The target is a type II toxin-antitoxin system RelE/ParE family toxin from Asticcacaulis.

Target sequence: MSAVKFSLSRQAEHDIREIEDYSAHRGSDKKAADYVRGLFAAFEKLAQRPGIGRARPDIPPPYLVYTVGSHLIIYRYNPKLECVEILNVLHPAMDIEKRLSEAIKEVHKGDADGTR

Starting nanobody, numbered sequentially along the chain: QVQLVESGGGSVQAGGSLRLSCAASGSTFSLNAMAWFRQAPGKGREGVAVIRSGTYYADAVKGRFTISQDNAKNTLYLQMNSLKPEDTAMYYCAATTNVFGEGIAFRDYVYQYWGQGTQVTVSS

The two are predicted to dock like this:
Amino acid sequence: MSAVKFSLSRQAEHDIREIEDYSAHRGSDKKAADYVRGLFAAFEKLAQRPGIGRARPDIPPPYLVYTVGSHLIIYRYNPKLECVEILNVLHPAMDIEKRLSEAIKEVHKGDADGTR
Amino acid sequence: QVQLVESGGGSVQAGGSLRLSCAASGSTFSLNAMAWFRQAPGKGREGVAVIRSGTYYADAVKGRFTISQDNAKNTLYLQMNSLKPEDTAMYYCAATTNVFGEGIAFRDYVYQYWGQGTQVTVSS
């Protein structure tokens, strides 16, 4: 089988760095890194099985949600690129609609730029 | 799917140079990024240099180390000049197919494939 393929949006990378920083301040650098490794293992699982997430009324199609630890992974499958696009990694207490709106704008802006 | 094998490590006096090589085999066309990491005794594994759309370096090695690759041979290199005792570490080649930006490119958790490492020892 080909290698697992996923891509992180700019906002998802920001989310991950915030999670790592928060976890390090509350515990240790090692615990923070271990938690983030769990998120990356989930990203790879989603890349292999894109359909295991669930739709939610507050999440616009075609995005799905998959829960890992205390966080929600918001993602979609891109059939043209045959990869899973990770949009955000959010805590349920966050304003999910606002965060997704901002992340979706960034993705469309980056797509139009053509600098990949 | 991808195998990575490092070579070129050894012992050198401070101020010296070494060139590390990493041979990549398997499904190498799908790789998005390659990197060098290092781990000193009793310390965590840290990113040293990354190559993808461009080259990026940890502050501690800027101006002294150069990452490059030879796509014809599927080989990644690390030229290490002006070596210091604090550069002593096991050096690892790493690679991934996944897509990400520079902000997390130096974190080990973004890389899928790893070599066994090659030891670099810099004596004062």

All structures and binding outcomes here are computed, not measured.

The first mutant carries N98Q and V110S in the binder's CDR3 loop, and its predicted affinity is lower than the starting design's. Gln98 keeps the hydrogen bond that Asn98 makes to the backbone of target Phe6. Val110 rests against target Phe40, whereas the small, polar serine hardly reaches it, although either substitution could be responsible.

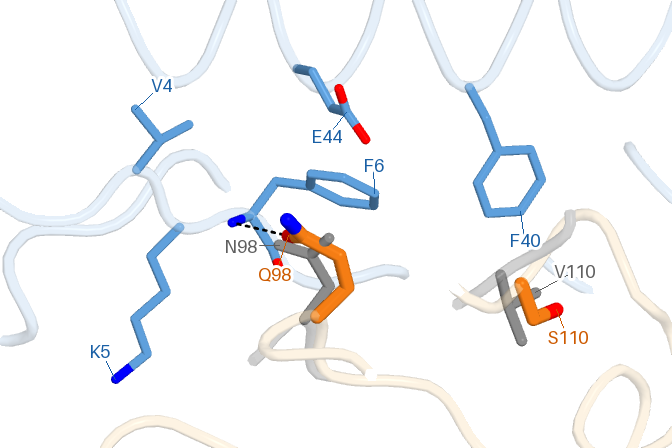
N98Q and V110S near target Phe6 and Phe40, with old side chains in gray, new ones in orange and target residues in blue. Throughout, dashed lines are the polar contacts of just the one model drawn; the text counts only contacts that most of the models share.

With F100L and D108N, predicted affinity falls. Binder position 100 is peripheral with either side chain, but neutral Asn108 cannot keep the salt bridge from Asp108 to target Arg37. Binder Val99 also loses its backbone hydrogen bond to target Leu8. Both losses plausibly contribute.

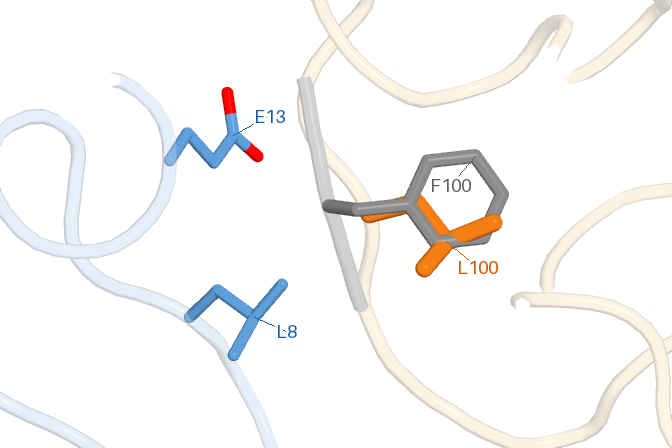
F100L beside target Leu8 and Glu13.

Combining F100W, G101S and Y109W leaves the binder far behind in the prediction, with no reliable placement on the target. In the starting design, Gly101 hydrogen-bonds through its backbone to target Glu13, while Tyr109 lies against target Val36 and Phe40 and hydrogen-bonds to Glu20. The larger side chains may not fit, but their effects cannot be separated.

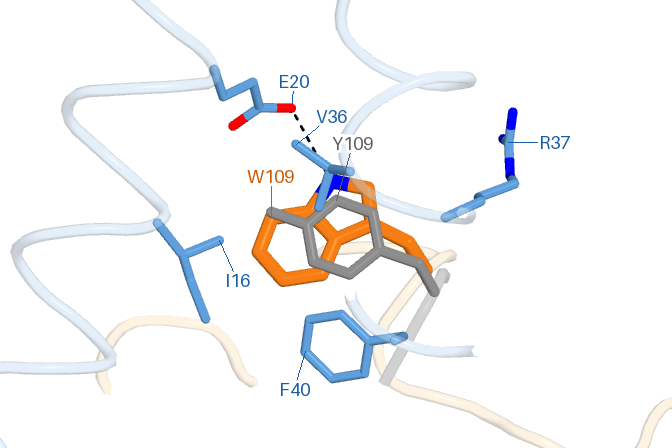
Y109W among target Glu20, Val36 and Phe40.

N98S with Y109R gives a far lower predicted affinity, again without a dependable model of the complex. Serine shortens the side chain that meets target Phe6. Arginine brings a positive charge to the hydrophobic patch at target Val36 and Phe40, close to Arg37, which is probably unfavorable.

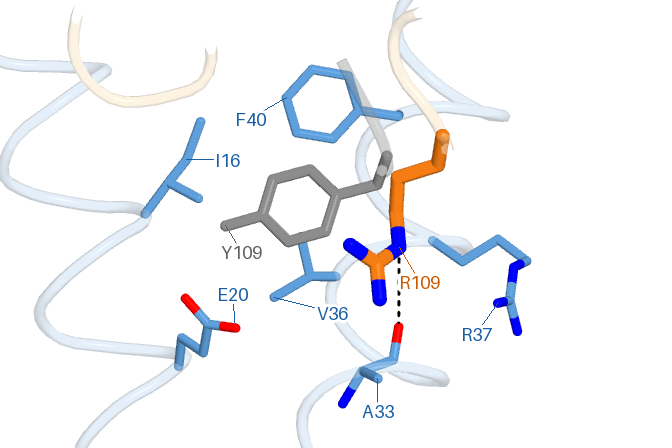
Y109R near target Glu20, Val36, Arg37 and Phe40.

G101I and D108E leave predicted affinity about the same. Binder Ile101 retains the backbone hydrogen bond to target Glu13 and adds contact with Arg10, while Glu108 preserves the salt bridge to target Arg37. Position 101 thus appears to have room for a side chain, and either acid can serve at 108. The starting design remains the best design so far.

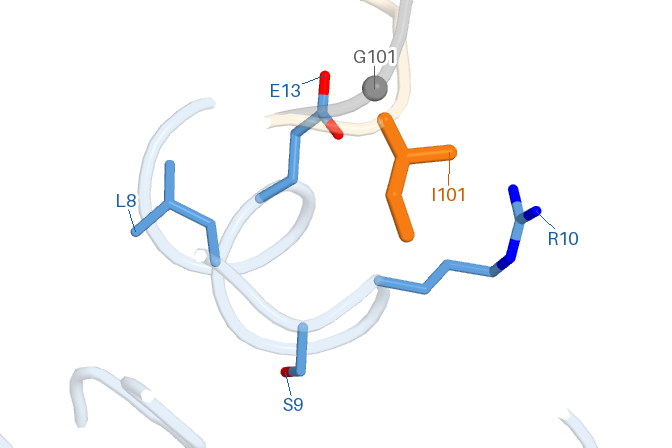
G101I beside target Arg10 and Glu13.

The pair F100Y and G103P is predicted to destabilize the complex greatly. Both binder positions only graze the target, before and after, though neighboring Ile104 trades contact with target Arg17 for Ile16. These small changes do not explain so large a drop. Proline, which restricts the backbone and lacks an amide hydrogen, may suit this loop poorly.

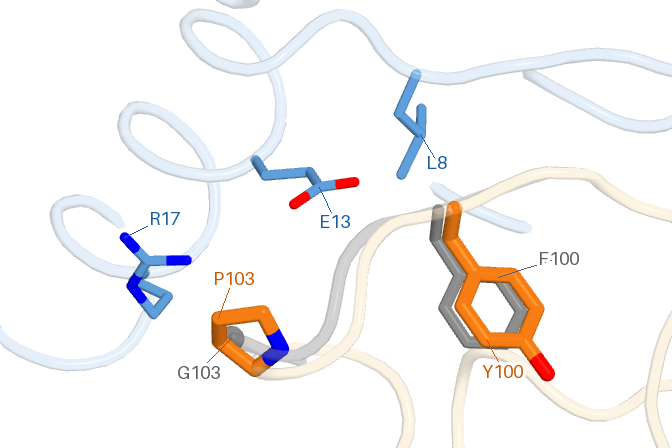
F100Y and G103P near target Leu8, Glu13 and Arg17.

A mutant with S30L in CDR1 and V110L in CDR3 comes out behind in the prediction. Leu30 merely brushes target Ala3. Leu110 reaches target Phe6 as well as Phe40, but binder Tyr109 loses its hold on target Glu20, and Ile104 leaves target Arg17. The extra bulk may displace the loop.

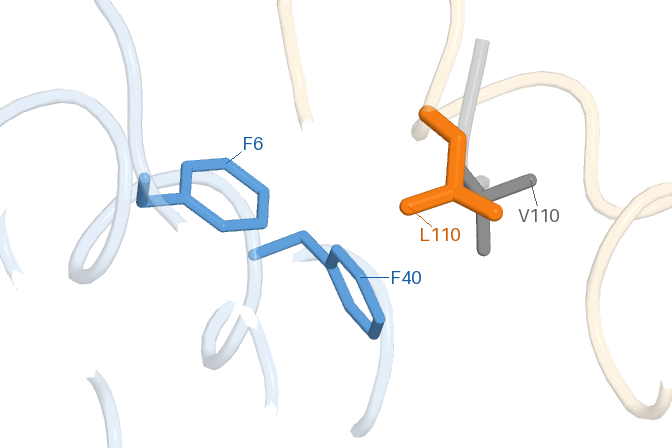
V110L beside target Phe6 and Phe40.

Predicted affinity rises with T97S and V99I. Binder residue 97 stays at the margin, near target Lys5. Ile99 keeps valine's backbone hydrogen bonds to Phe6 and Leu8 in the target's strand, and its side chain now lies against Lys5 as well as Ser7. Both valine and isoleucine are beta-branched and suit strand pairing; the added reach may help, though it is not tested alone. This becomes the best design so far.

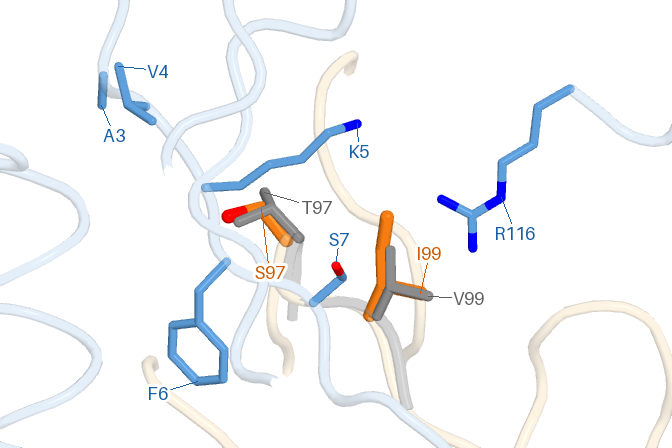
V99I and T97S alongside target Lys5, Phe6 and Ser7.

Adding D108W and Y109V lowers predicted affinity. Trp108 leans against target Arg37 but cannot form a salt bridge. Of the target residues that Tyr109 meets, Val109 keeps only Phe40, giving up Glu20, Val36 and Arg37. Binder Gln112 also loses its hydrogen bond to target Glu44. The new side chains seem to match this surface less well in both charge and shape.

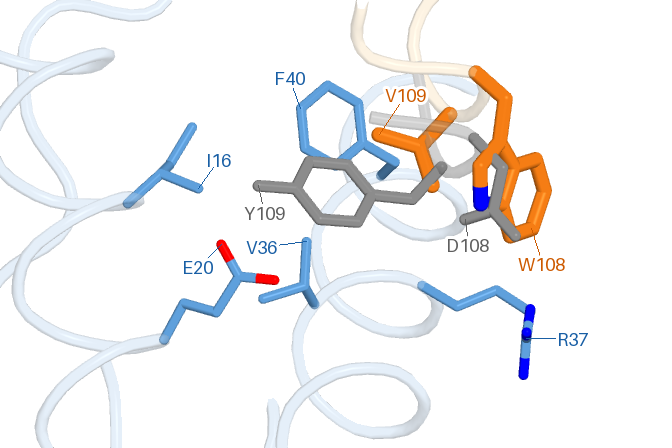
Y109V and D108W near target Glu20, Val36, Arg37 and Phe40.

R107K with Y109L comes out roughly level in the prediction. Lys107 maintains arginine's salt bridge to target Glu20 and also touches Phe40. Leu109 covers target Val36, Arg37 and Phe40 without tyrosine's hydrogen bond. The binder shifts, losing the salt bridge from Asp108 to target Arg37 while Gln112 gains a hydrogen bond to the backbone of target Val4. Gains may offset losses, and the pair is not carried forward.

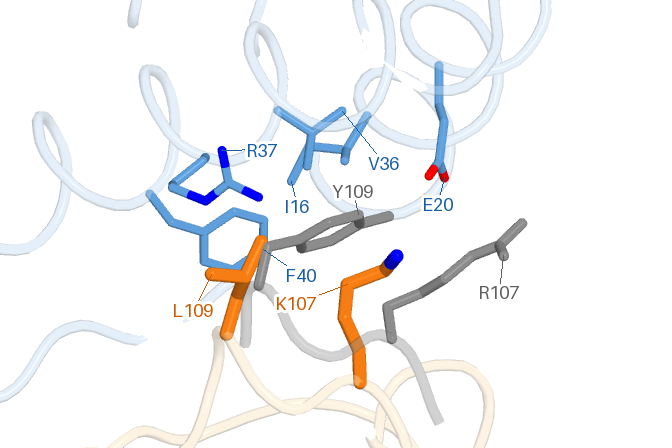
Y109L and R107K near target Glu20, Val36 and Phe40.

Predicted affinity is also essentially unchanged by I99V and G103T, so neither is kept. Binder Val99 makes the same contacts as isoleucine here, including target Lys5, which cautions against crediting the earlier gain to isoleucine alone. Thr103, like glycine, only skirts target Glu13 and Arg17.

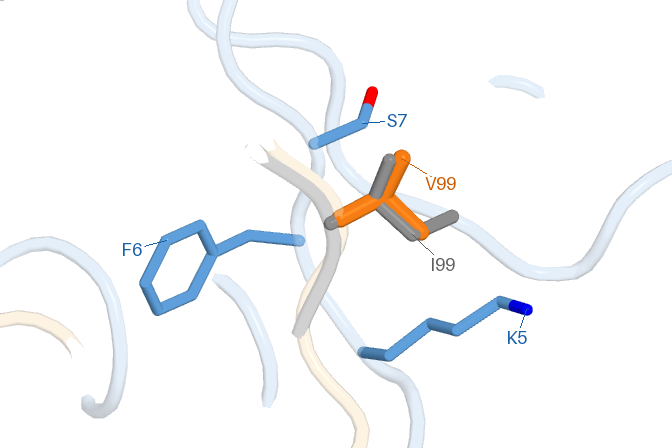
I99V alongside target Lys5, Phe6 and Ser7.

Together, R107F, Y109R and V110F cause predicted affinity to fall sharply, and no trustworthy binding arrangement emerges. The mutant removes the charge that pairs with target Glu20, again places arginine at the hydrophobic patch, and enlarges the side chain facing target Phe40. Any of these could disrupt the interface.

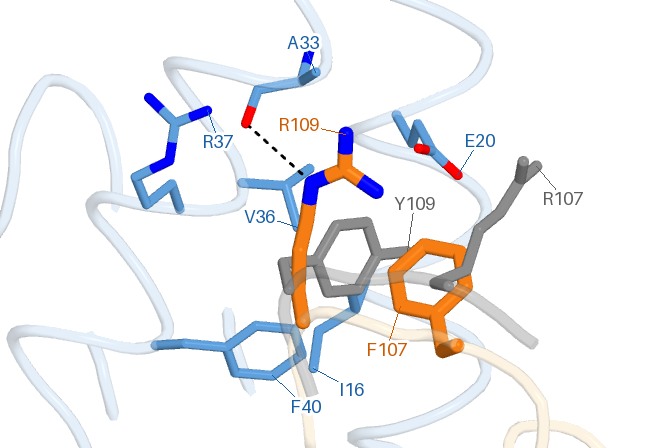
Y109R and R107F near target Glu20, Val36, Arg37 and Phe40.

The conservative substitutions S97T, I104L and Q112N are predicted to destabilize the complex. Binder residue 97 remains marginal, and Asn112 still hydrogen-bonds to target Glu44. Leu104 keeps isoleucine's contact with target Glu13 but loses Arg17. Side-chain branching may matter against this helix, although the return to Thr97 could also contribute.

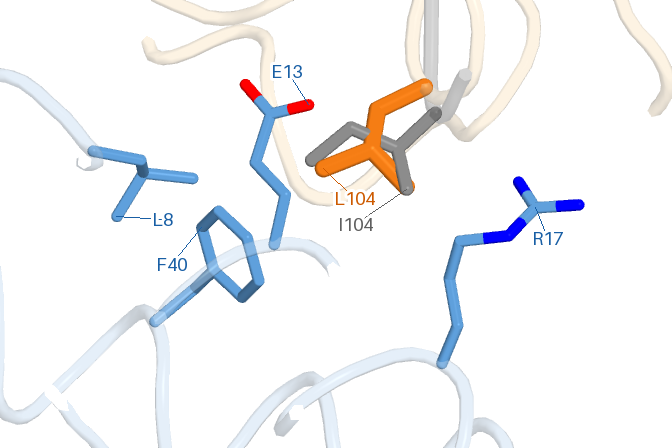
I104L near target Glu13 and Arg17.

With T96S and A105M, predicted affinity is higher. Neither CDR3 position makes lasting contact with the target, before or after. However, binder Gly103 gains a backbone hydrogen bond to target Glu13, suggesting an indirect effect on the loop's shape. Both substitutions enter the best design so far.

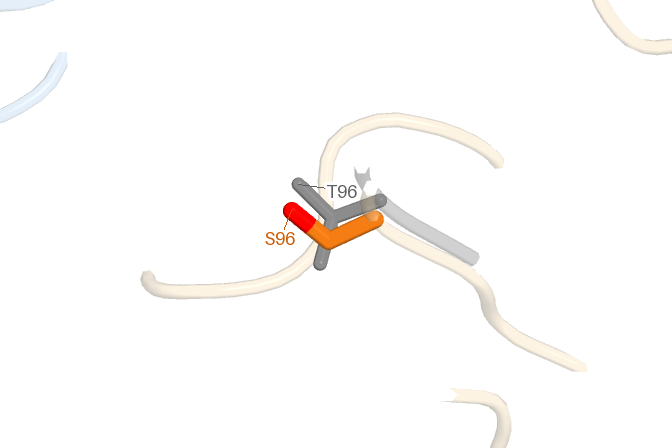
T96S, with no target residue close enough to be drawn.

I99L and R107L put the next mutant far behind in the prediction. Leu99 keeps the backbone pairing with the target's strand but loses Lys5. Uncharged Leu107 gives up the salt bridge to target Glu20 and finds no other partner, and the hydrogen bond from binder Gly103 to target Glu13 disappears. The lost charge is a likely factor, since lysine was tolerated here.

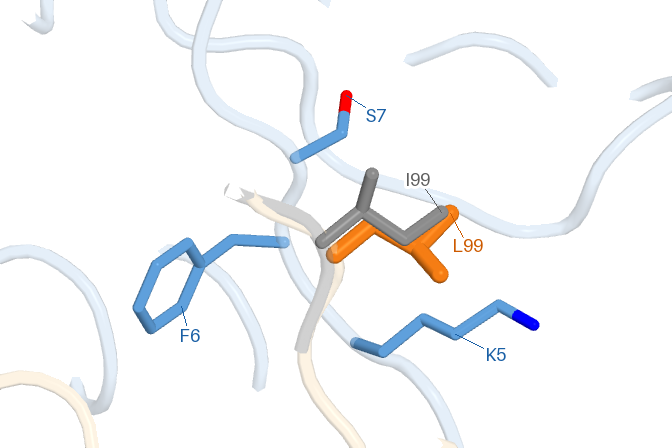
I99L alongside target Lys5, Phe6 and Ser7.

The combination of F29S, G103L and V110A comes out ahead in the prediction and becomes the best design so far. CDR1 position 29 has no lasting target contact with either side chain. Leu103 keeps the backbone hydrogen bond to target Glu13 and adds a side chain resting against Glu13 and His14. Ala110 largely withdraws from target Phe40, while binder Ile104 gains contact with both Phe40 and Leu8. The smaller alanine may let the loop settle closer, and contact from position 110 appears dispensable in this setting.

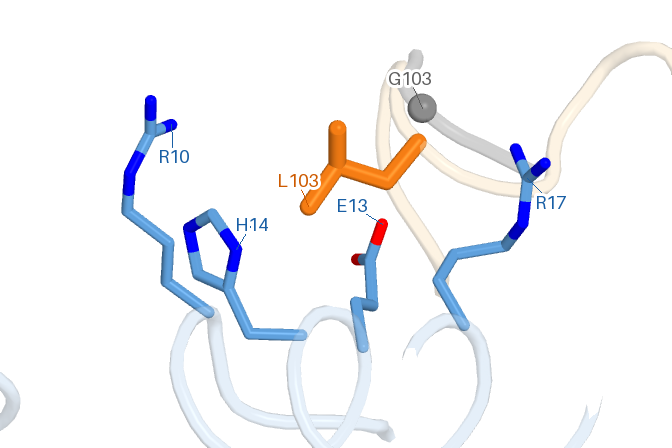
G103L near target Glu13, His14 and Arg17.

Predicted affinity falls with N98F and L103N. Phe98 touches target Phe6, Phe40 and Glu44, but cannot make asparagine's hydrogen bonds to the Phe6 backbone and Glu44. Asn103 gains hydrogen bonds to target His14 and Arg17 while covering less of His14. Binder Ile99 loses contact with target Lys5, and Ile104 with Leu8. The new polar contacts, which must compete with water, apparently do not make up for these losses.

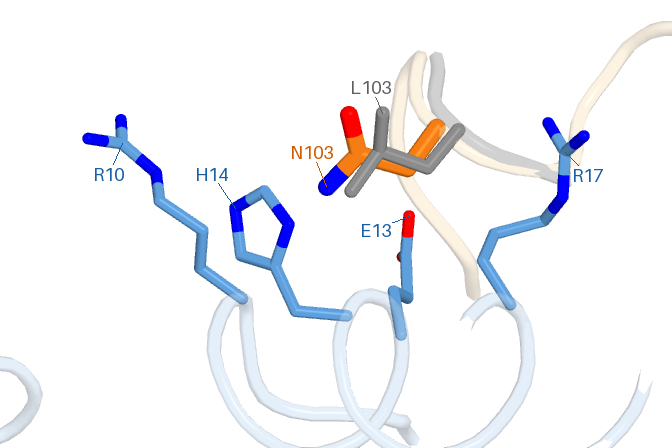
L103N near target Glu13, His14 and Arg17.

The best design overall therefore carries F29S, T96S, T97S, V99I, G103L, A105M and V110A. Its predicted affinity is far higher than the starting design's, and its interface is modelled with confidence.

Final sequence: QVQLVESGGGSVQAGGSLRLSCAASGSTSSLNAMAWFRQAPGKGREGVAVIRSGTYYADAVKGRFTISQDNAKNTLYLQMNSLKPEDTAMYYCAASSNIFGELIMFRDYAYQYWGQGTQVTVSS

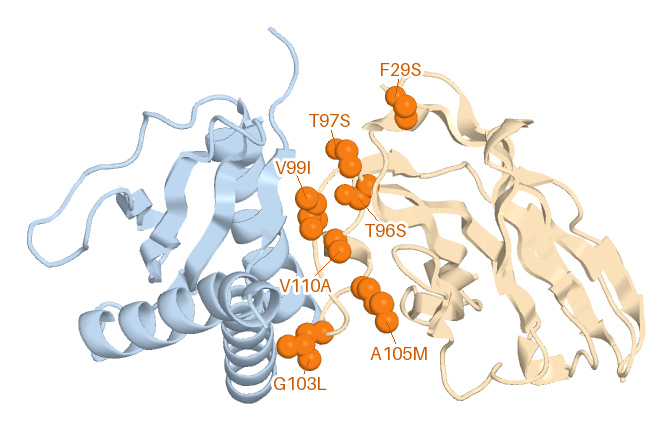
The final complex, with the target in pale blue, the binder in pale orange and side chains that differ from the start as orange spheres.

For this target, the predictions favor a CDR3 that pairs with the strand and spreads across the neighboring helices. Along the strand, they favor Asn98 for hydrogen bonds to target Phe6 and Glu44, and isoleucine or valine at 99, whose backbone pairs with target Phe6 and Leu8. The binder backbone at 101 and 103 engages target Glu13, Leu103 covers His14, and Ile104 spans Leu8, Glu13, Arg17 and Phe40.

The predictions also favor a positive side chain at binder position 107 for target Glu20, an acid at 108 for Arg37, and an amide at 112 for Glu44. Position 109 suits tyrosine, which covers target Val36 and Phe40 while hydrogen-bonding to Glu20, although leucine is tolerated alongside Lys107. Position 110 can be small.

Substitutions to avoid include proline at 103, arginine or tryptophan at 109, bulky residues at 110, and those that remove the charge at 107 or 108. Each was tested only alongside other changes, so these warnings are inferences from the mutants that fell behind in the predictions.